# Designing a minibinder against an acorn worm methyltransferase-like protein

A methionine sits on a strand of the nicotinamide N-methyltransferase-like protein from Ptychodera flava, offering a partner both a greasy side chain and a backbone to pair with. The starting design, a 90-residue minibinder, used both. Every structure here is a model, and every verdict on binding is a prediction drawn from a computed interface, with nothing measured.

Target sequence: MVRQSIREIIHCDIHKSNPLEPKVYEPFDAIMTSYCVEAACPDKVSFKEAIKNIVNLLKPGGVLLIFTVLDETFYLVGEKRFYCLKVDETFVKTAVVEAGCHIMSAEVKSGDAVDAEDEALADLSGLLFLCAIKQ

Starting binder: MRRVLRLSDLSPAERRALEAIADAIDAHPDEFRAAMRILRERAKDAAFIVSHNGYAVVLEPEDVDPEEGTVVSLVFDEEEDEVYLRLERR

Modelled complex:
């Protein structure tokens, strides 16, 4: 068994040009995002801007790792309904390339989020795992 | 001096953000293991950005290479007042 230490937890607003403001960090070697951008952005323009803001935190040659739900417009937590921006694989790839990255891999895991009992749990069509390198 | 993120230092919002990370890891164990391998091979500093209400977690790099079958989990250790990522083989 091995422990990976967490150095800190900090506020992060992906809509800011420095998402970690007011702190200024040395550029990172890698950034992973999980189900964050599509949940935080009201439209596709802001999605692209958020990706650019995240990529600004990377060193040249740094790695971006993204988990994104695809084609999801909502998800439920208990009986509460939460918004999600509908994005597809092509759009996410476009946003990452426009942010100045080269895509190394993109894998889509198929999945219908809804069975009969969970009929309104979420309406995603799949999960995208994307690895890119900042040029 | 050793740095460990303490549970007692977390706000309720920070605690909820870490719980969301834990849920994501548990839902995608193979993908997260692959991501951790990439991060450790290529990175000395990493950030993990969680949720639109928005926290980031900065990891300390470790010289450990997760093998196939390794399970990654986020541990909330109330007795030791610690939160960390645990990598273990099943």
């Amino acid at each position: 068994m091995v422990r990976q230490s967490i150095r800190e937890i900090i506020h992060c607003d992906i809509h800011k040009s420095n998402p970690l403001e007011p702190k200024v960090y040395e550029p990172f070697d890698a950034i992973m995002t999980s189900y964050c951008v599509e949940a935080a952005c009201p439209d596709k323009v802001s999605f692209k801007e958020a990706i650019k803001n995240i990529v600004n935190l990377l060193k040249p040659g740094g790695v971006l790792l993204i988990f994104t739900v695809l084609d999801e417009t909502f998800y439920l937590v208990g009986e509460k309904r939460f918004y999600c921006l509908k994005v597809d694989e092509t759009f996410v790839k476009t946003a990452v390339v426009e942010a100045g990255c080269h895509i190394m891999s993109a894998e889509v895991k198929s999945g219908d989020a809804v069975d009969a009992e969970d009929e309104a749990l979420a309406d995603l069509s799949g999960l995208l795992f994307l690895c890119a390198i900042k040029q | 001096m050793r740095r460990v993120l303490r549970l007692s230092d977390l706000s309720p919002a920070e605690r909820r953000a870490l719980e969301a990370i834990a849920d994501a890891i548990d839902a995608h164990p193979d993908e997260f293991r692959a991501a951790m391998r990439i991060l450790r091979e290529r990175a000395k500093d990493a950030a993990f950005i969680v949720s639109h209400n928005g926290y980031a977690v900065v990891l300390e790099p470790e010289d450990v290479d997760p093998e196939e079958g390794t399970v990654v989990s986020l541990v909330f250790d109330e007795e030791e007042d610690e939160v960390y990522l645990r990598l273990e083989r099943r």

The binder's second helix lay against the target's M32, L65 and F67, while its strands paired with the target's backbone at M32 and along the stretch from V2 to C12. At each step, a script mutated the current lead, the best binder so far.

## Step 1: E14→Y + A56→S

The binder's E14, in the first helix, rested against the target's I9. A56, in the second strand, paired with the target's I10 and touched its C12.

This variant was far less likely to bind, by the model, and was dropped. It could not be placed reliably, so contacts offer no explanation. The bulky ring, the new hydroxyl or both may have fitted poorly.

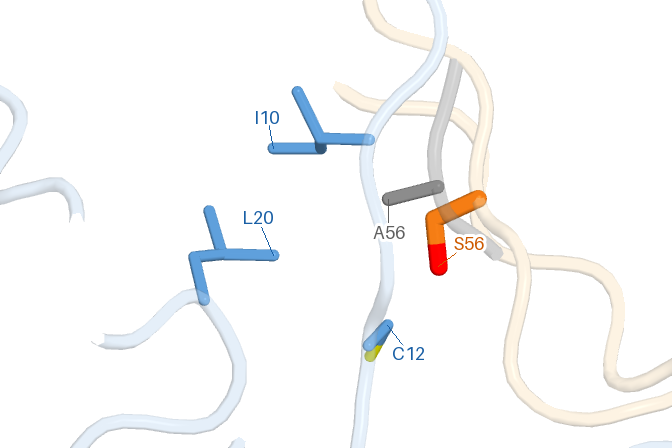
A56→S beside the target's I10, C12 and L20, with the old side chain gray, the new one orange and target residues blue. These views use one predicted model apiece and draw its polar contacts as dashes; only those that persist from model to model count as bonds in the text.

## Step 2: H52→L + V57→I + R86→Y

The binder's loop residue H52 touched the target's A39. On the binder's strands, V57 met the target's I6 and I9, and R86 its M1.

Predicted binding was about the same, so the starting design stayed. L52 only grazed the target's S34, I57 kept valine's partners, and Y86 reached the target's M1 and R3. The larger residue at 57 apparently fitted the same nonpolar patch.

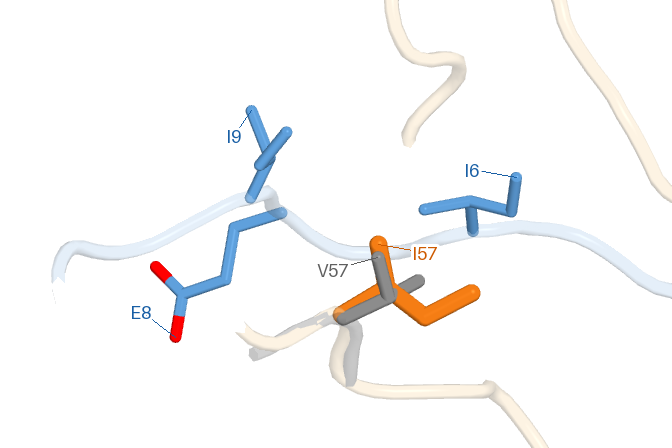
V57→I with the target's I6, E8 and I9.

## Step 3: E80→R

E80, in a binder loop, had no lasting contact with the target.

Reversing its charge was predicted to be harmless, but was not kept. Arginine found no partner either, which probably explains the indifference.

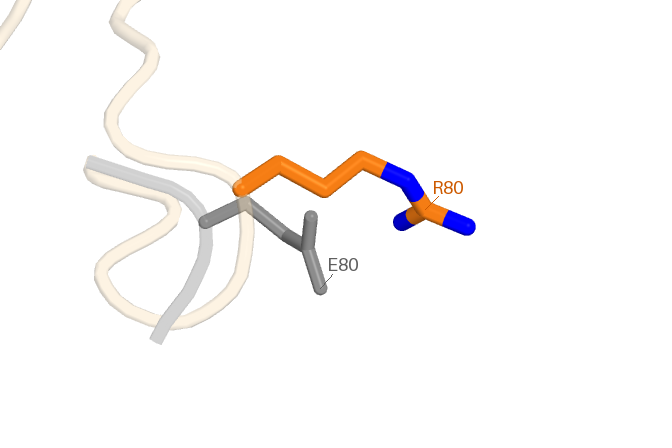
E80→R, with no target residue near enough to draw.

## Step 4: L39→S + L85→G + R86→E

L39, in the binder's second helix, leaned on the target's A30 and L65. In the fourth strand, L85 paired with and lay against the target's Q4, while R86 touched its M1.

The result was predicted to bind more weakly and was discarded. S39 met the target's V63 instead, G85 retained only the backbone bond, and E86 still touched M1. The binder's I38 and R42 also lost their contacts. Removing two leucines plausibly thinned the hydrophobic packing.

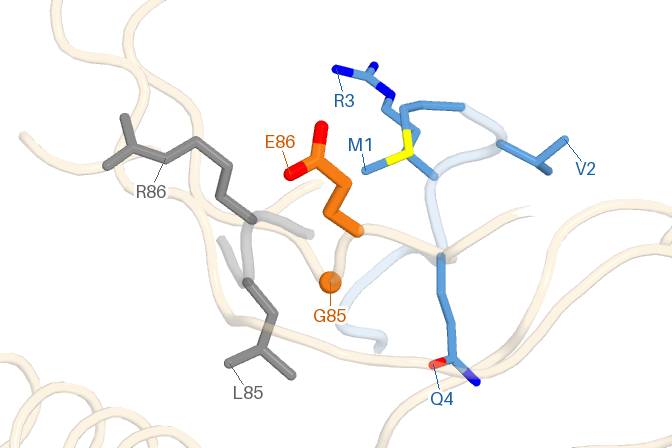
L85→G + R86→E along the target's M1, V2, R3 and Q4.

## Step 5: E60→N

The binder's E60, just past the second strand, made backbone hydrogen bonds to the target's Q4 and S5 and lay against its S5 and R7.

With asparagine, the design was predicted to bind more tightly and became the current lead. N60 preserved the backbone bonds and added side-chain hydrogen bonds to the target's S5 and R7. A short amide, able to both donate and accept, seems well matched to this polar turn.

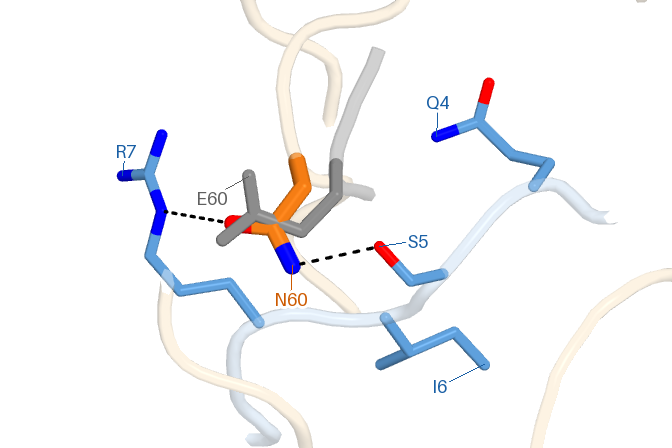
E60→N beside the target's Q4, S5, I6 and R7.

## Step 6: E62→V

In the same binder loop, E62 touched the target's Q4 and hydrogen-bonded to its S5.

The model saw little difference in binding, and the current lead stood. Valine held on to Q4 but could not make the hydrogen bond, suggesting that this bond was dispensable.

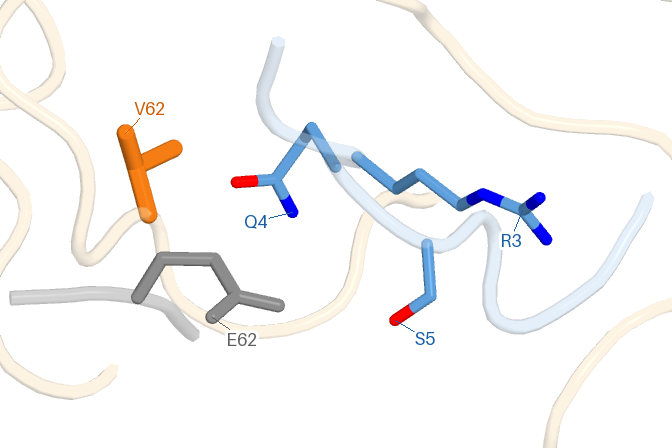
E62→V near the target's R3, Q4 and S5.

## Step 7: K44→R

K44, in the loop before the binder's first strand, hydrogen-bonded through its backbone to the target's D29.

The swap was predicted to be neutral and was left behind. Arginine made the same bond, as expected when the main chain does the work.

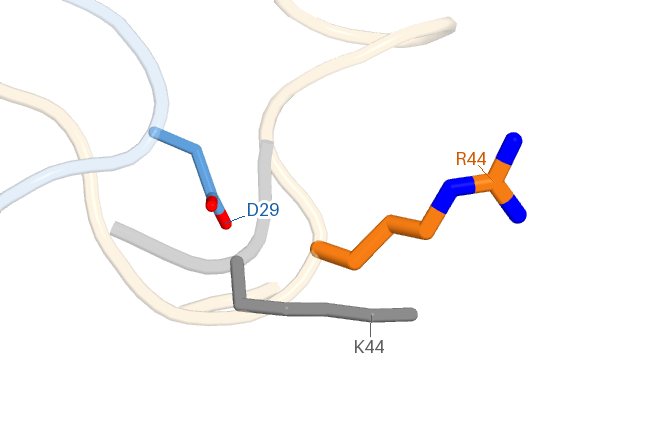
K44→R next to the target's D29.

## Step 8: F48→L + V58→L

F48, in the binder's first strand, sat against the target's M32. V58, in the second, paired with the target's R7 and E8 and touched those residues and I10.

Together the mutations were predicted to be helpful, and both joined the current lead. L48 nestled among the target's L20, F28 and I31 and formed backbone bonds with its A30 and M32. L58 kept its pairing and reached the target's Y25 and F28. Better strand pairing and closer packing around the target's F28 may both have contributed, though neither leucine was tested alone.

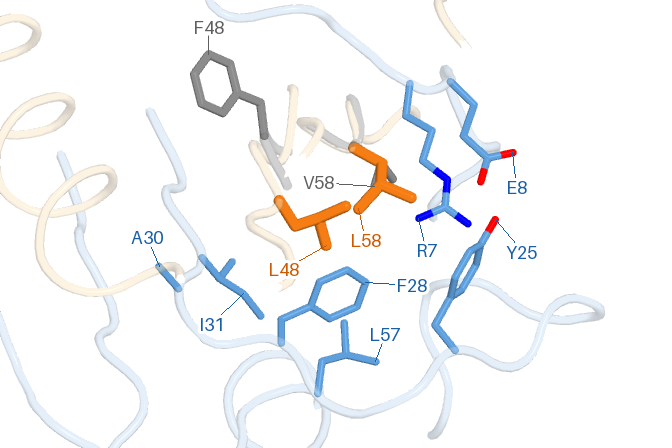
F48→L + V58→L among the target's R7, E8, Y25, F28, A30 and I31.

## Step 9: N60→D + V64→L + E80→R

In the binder's loops, N60 bonded to the target's Q4 and S5, V64 touched its V2, and E80 brushed its R3.

Weaker binding was predicted, so none was adopted. D60 lost the bonds to the target's S5, L64 shifted to its Q4, and R80 brought positive charge close to its R3. Aspartate lacks asparagine's side-chain hydrogen-bond donor, which may have mattered, but the other mutations could share the blame.

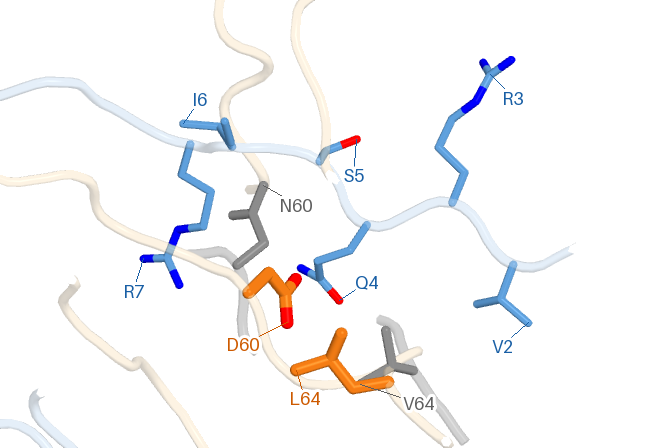
N60→D + V64→L along the target's V2 through R7.

## Step 10: H28→N + A46→V + N60→A

The binder's loop residue H28 hydrogen-bonded to the target's Y35. A46, in the first strand, touched the target's F28 and made backbone bonds to its D29, while N60 held its Q4 and S5.

The combination was predicted to be harmful and was set aside. N28 preserved histidine's contacts, but V46 lost the D29 bonds, and A60 kept only backbone pairing and contact with S5. Those lost hydrogen bonds are the likelier cause.

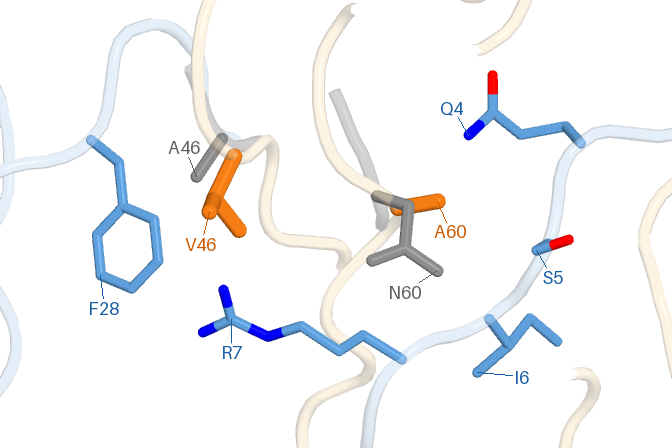
N60→A + A46→V with the target's Q4 through R7 and F28.

## Step 11: H52→P

By now H52, in the turn between the binder's first two strands, touched the target's C36.

Proline left predicted binding roughly unchanged and was not carried forward. It made the same contact, so this turn seems to ask little of its side chain.

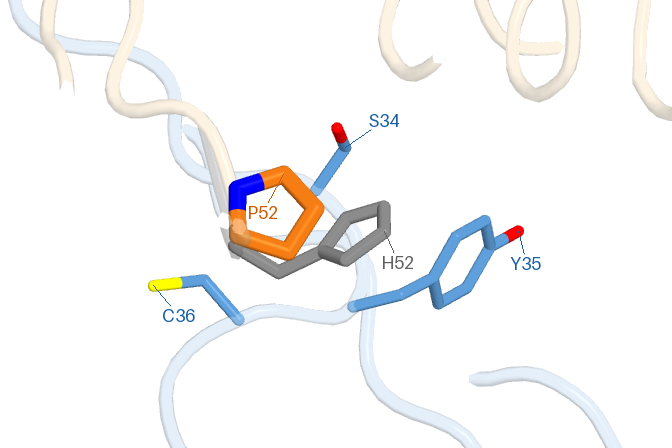
H52→P near the target's S34, Y35 and C36.

## Step 12: A24→E + K44→E + V57→I

A24, in the binder's first helix, skimmed the target's S34. K44 made its backbone bond to the target's D29, and V57 lay against the target's I6 and I9.

This design was more likely to bind, by the model, and took over as the current lead. E24 had no stable partner, while E44 and I57 repeated the old contacts. Elsewhere, the binder's E31 gave up a salt bridge with the target's K109 and gained a hydrogen bond to its Y35 and contact with its F129. The local contacts do not explain the gain, and V57→I had brought no evident benefit in step 2.

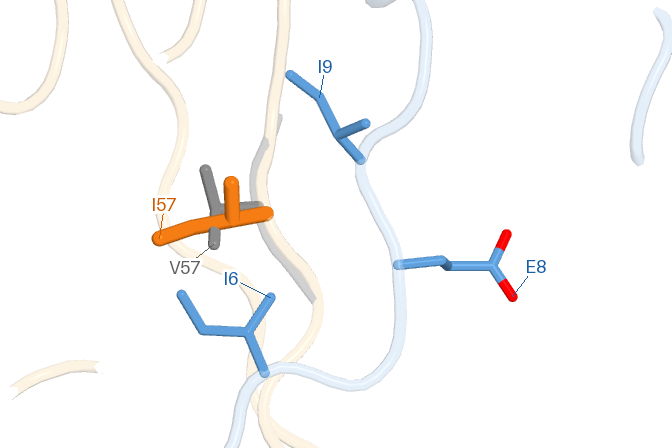
V57→I beside the target's I6, E8 and I9.

## Step 13: V4→P + I49→V

V4, in the binder's opening loop, lightly brushed the target's S5, I6 and R7. I49, in the first strand, pressed against the target's M32.

The pair was predicted to bind more weakly and was rejected. V49 still met M32, and P4 just reached the target's I6. The binder's R3 and L5 lost their hold on the target's E8, although its R2 gained a salt bridge there. Proline may have rearranged the loop, or valine may have covered M32 less well.

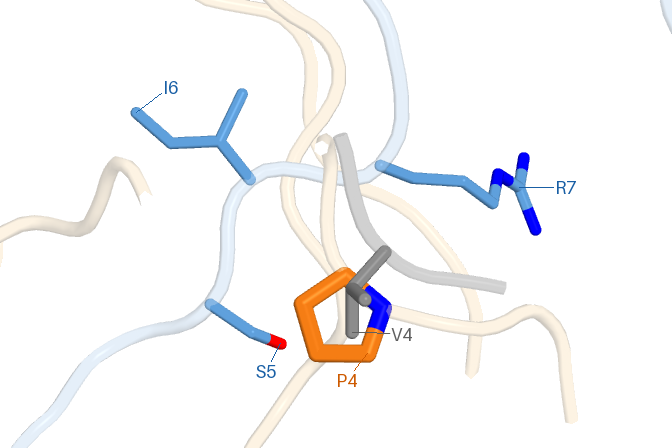
V4→P near the target's S5, I6 and R7.

## Step 14: S51→L + E80→R

S51, in the binder's first strand, made glancing contact with the target's C36, as E80 did with the target's R3.

Predicted binding hardly moved, and the current lead remained. L51 stayed peripheral. R80 approached the target's R3 despite their like charges, and the binder's E82 lost its salt bridge there, suggesting that charge pairing at this edge mattered little.

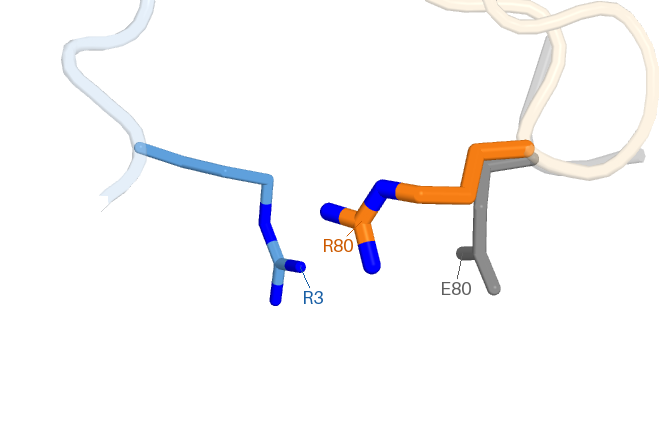
E80→R beside the target's R3.

## Step 15: R2→K

R2, in the binder's opening loop, hydrogen-bonded to the target's S5.

Lysine was predicted to be harmless, though it was not retained. It lost that bond while the binder's N60 regained one to the target's R7, perhaps offsetting a minor loss.

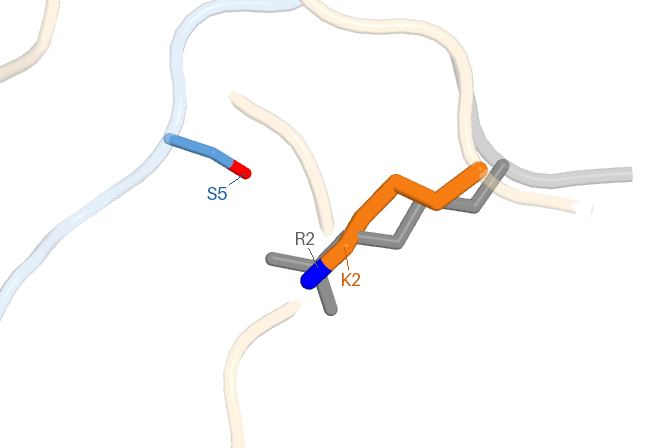
R2→K near the target's S5.

## Step 16: M36→F + I49→V + V64→L

M36, in the binder's second helix, only just reached the target's Q4. I49 covered the target's M32, and V64 met its V2.

Predicted binding fell sharply, and the variant was abandoned. F36 and L64 made no lasting target contact, and V49 scarcely reached M32. Both I49→V and V64→L had appeared in earlier losing combinations, making their lost packing a plausible cause, though the bulky F36 could also have disturbed the fold.

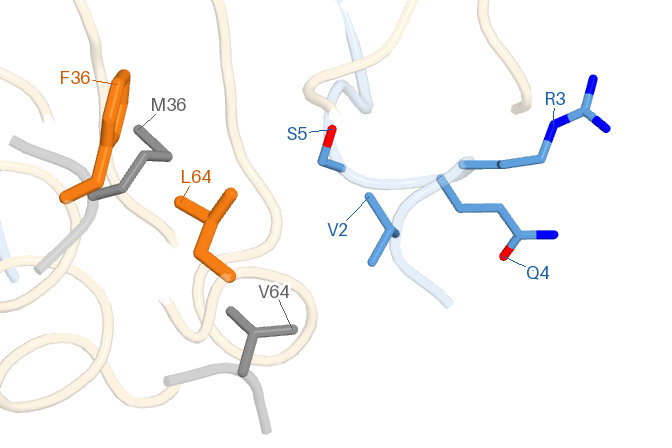
V64→L + M36→F near the target's V2, R3, Q4 and S5.

## Step 17: L59→Q

L59, in the binder's second strand, rested against the target's Q4.

This single mutation was predicted to be very harmful and was not kept. Glutamine only brushed the target's Q4 through R7, and the binder's distant E31 lost its contacts with the target's Y35 and F129. Leucine probably served as a nonpolar support for the whole arrangement, more than its modest direct contact suggested.

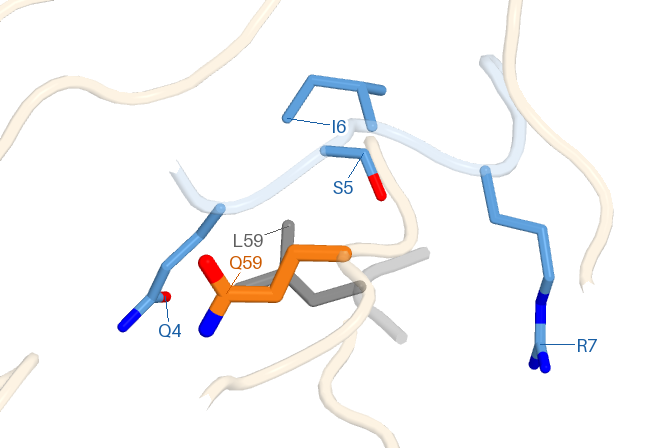
L59→Q along the target's Q4, S5, I6 and R7.

## Step 18: I57→V + L58→V + N60→D

In the binder's second strand, I57 touched the target's I6 and I9, and L58 spanned its R7, E8, I10, Y25 and F28. N60 bonded to its Q4 and S5.

The model judged this variant less likely to bind, and the current lead held. V57 lost the target's I9, V58 lost its I10 and Y25, and D60 again lost the S5 bonds. Shorter reach and fewer hydrogen bonds could each have contributed.

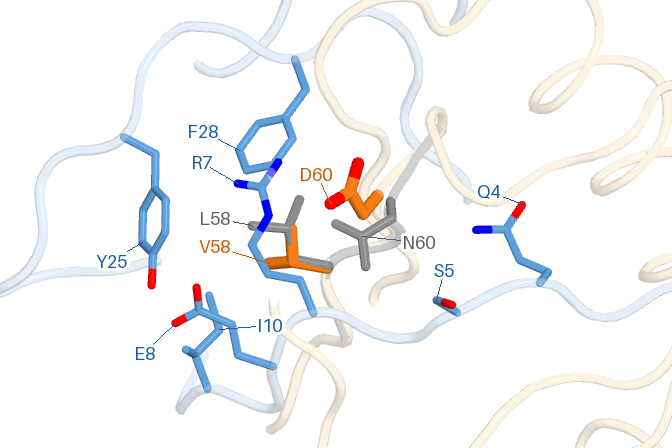
L58→V + N60→D with the target's Q4, S5, R7, E8, I10, Y25 and F28.

## Step 19: L10→K + L58→H + V83→A

The binder's loop residue L10 grazed the target's I9, and V83, in the fourth strand, grazed its I6. L58 lay between the target's R7, E8, I10, Y25 and F28.

The set was predicted to be neutral and was not adopted. K10 and A83 remained marginal. H58 lost the target's I10 but kept the pairing and both aromatic contacts, adding a hydrogen bond to its E8. Reach may therefore matter more here than pure hydrophobicity.

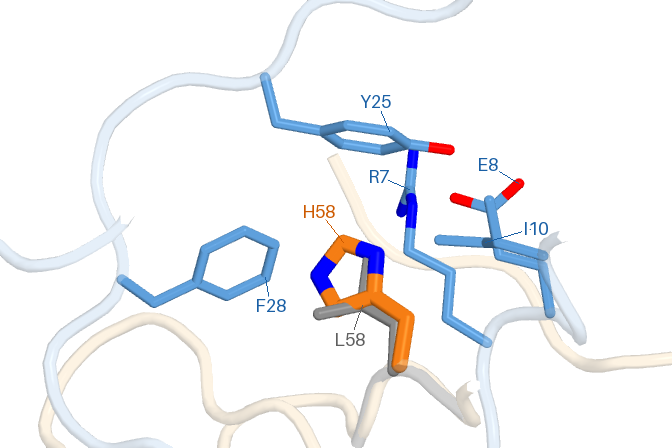
L58→H among the target's R7, E8, I10, Y25 and F28.

## The resulting binder

The best design came from step 12 and carried A24→E + K44→E + F48→L + V57→I + V58→L + E60→N. It was predicted to bind far more tightly than the start, with a confidently modelled interface.

Final binder: MRRVLRLSDLSPAERRALEAIADEIDAHPDEFRAAMRILRERAEDAALIVSHNGYAILLNPEDVDPEEGTVVSLVFDEEEDEVYLRLERR

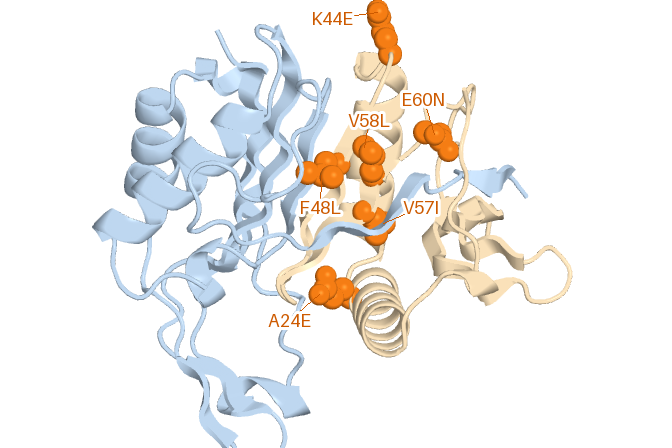
The whole final complex, with the target pale blue, the binder pale orange and side chains that differ from the start as orange spheres.

## What this target wants

The predictions favor a binder that pairs backbone with the target's V2 to C12 and D29 to T33, then covers the neighboring hydrophobic surface. The clearest single-residue preferences were at binder positions 59, where leucine far outperformed glutamine, and 60, where asparagine beat glutamate and bonded to the target's S5.

Evidence from combined mutations is less certain. It favors leucine at binder position 48 and a side chain at 58 long enough to reach the target's Y25 and F28, such as leucine or histidine. It also supports isoleucine at 49 over the target's M32, isoleucine or valine at 57 against its I6 and I9, and valine at 64 beside its V2.

Binder positions 2, 44, 52, 62 and 80 tolerated the substitutions tried alone. The predictions argue against glutamine at 59 and, more tentatively, against aspartate or alanine at 60, trimming the leucines at 39 and 85, and combining tyrosine at 14 with serine at 56.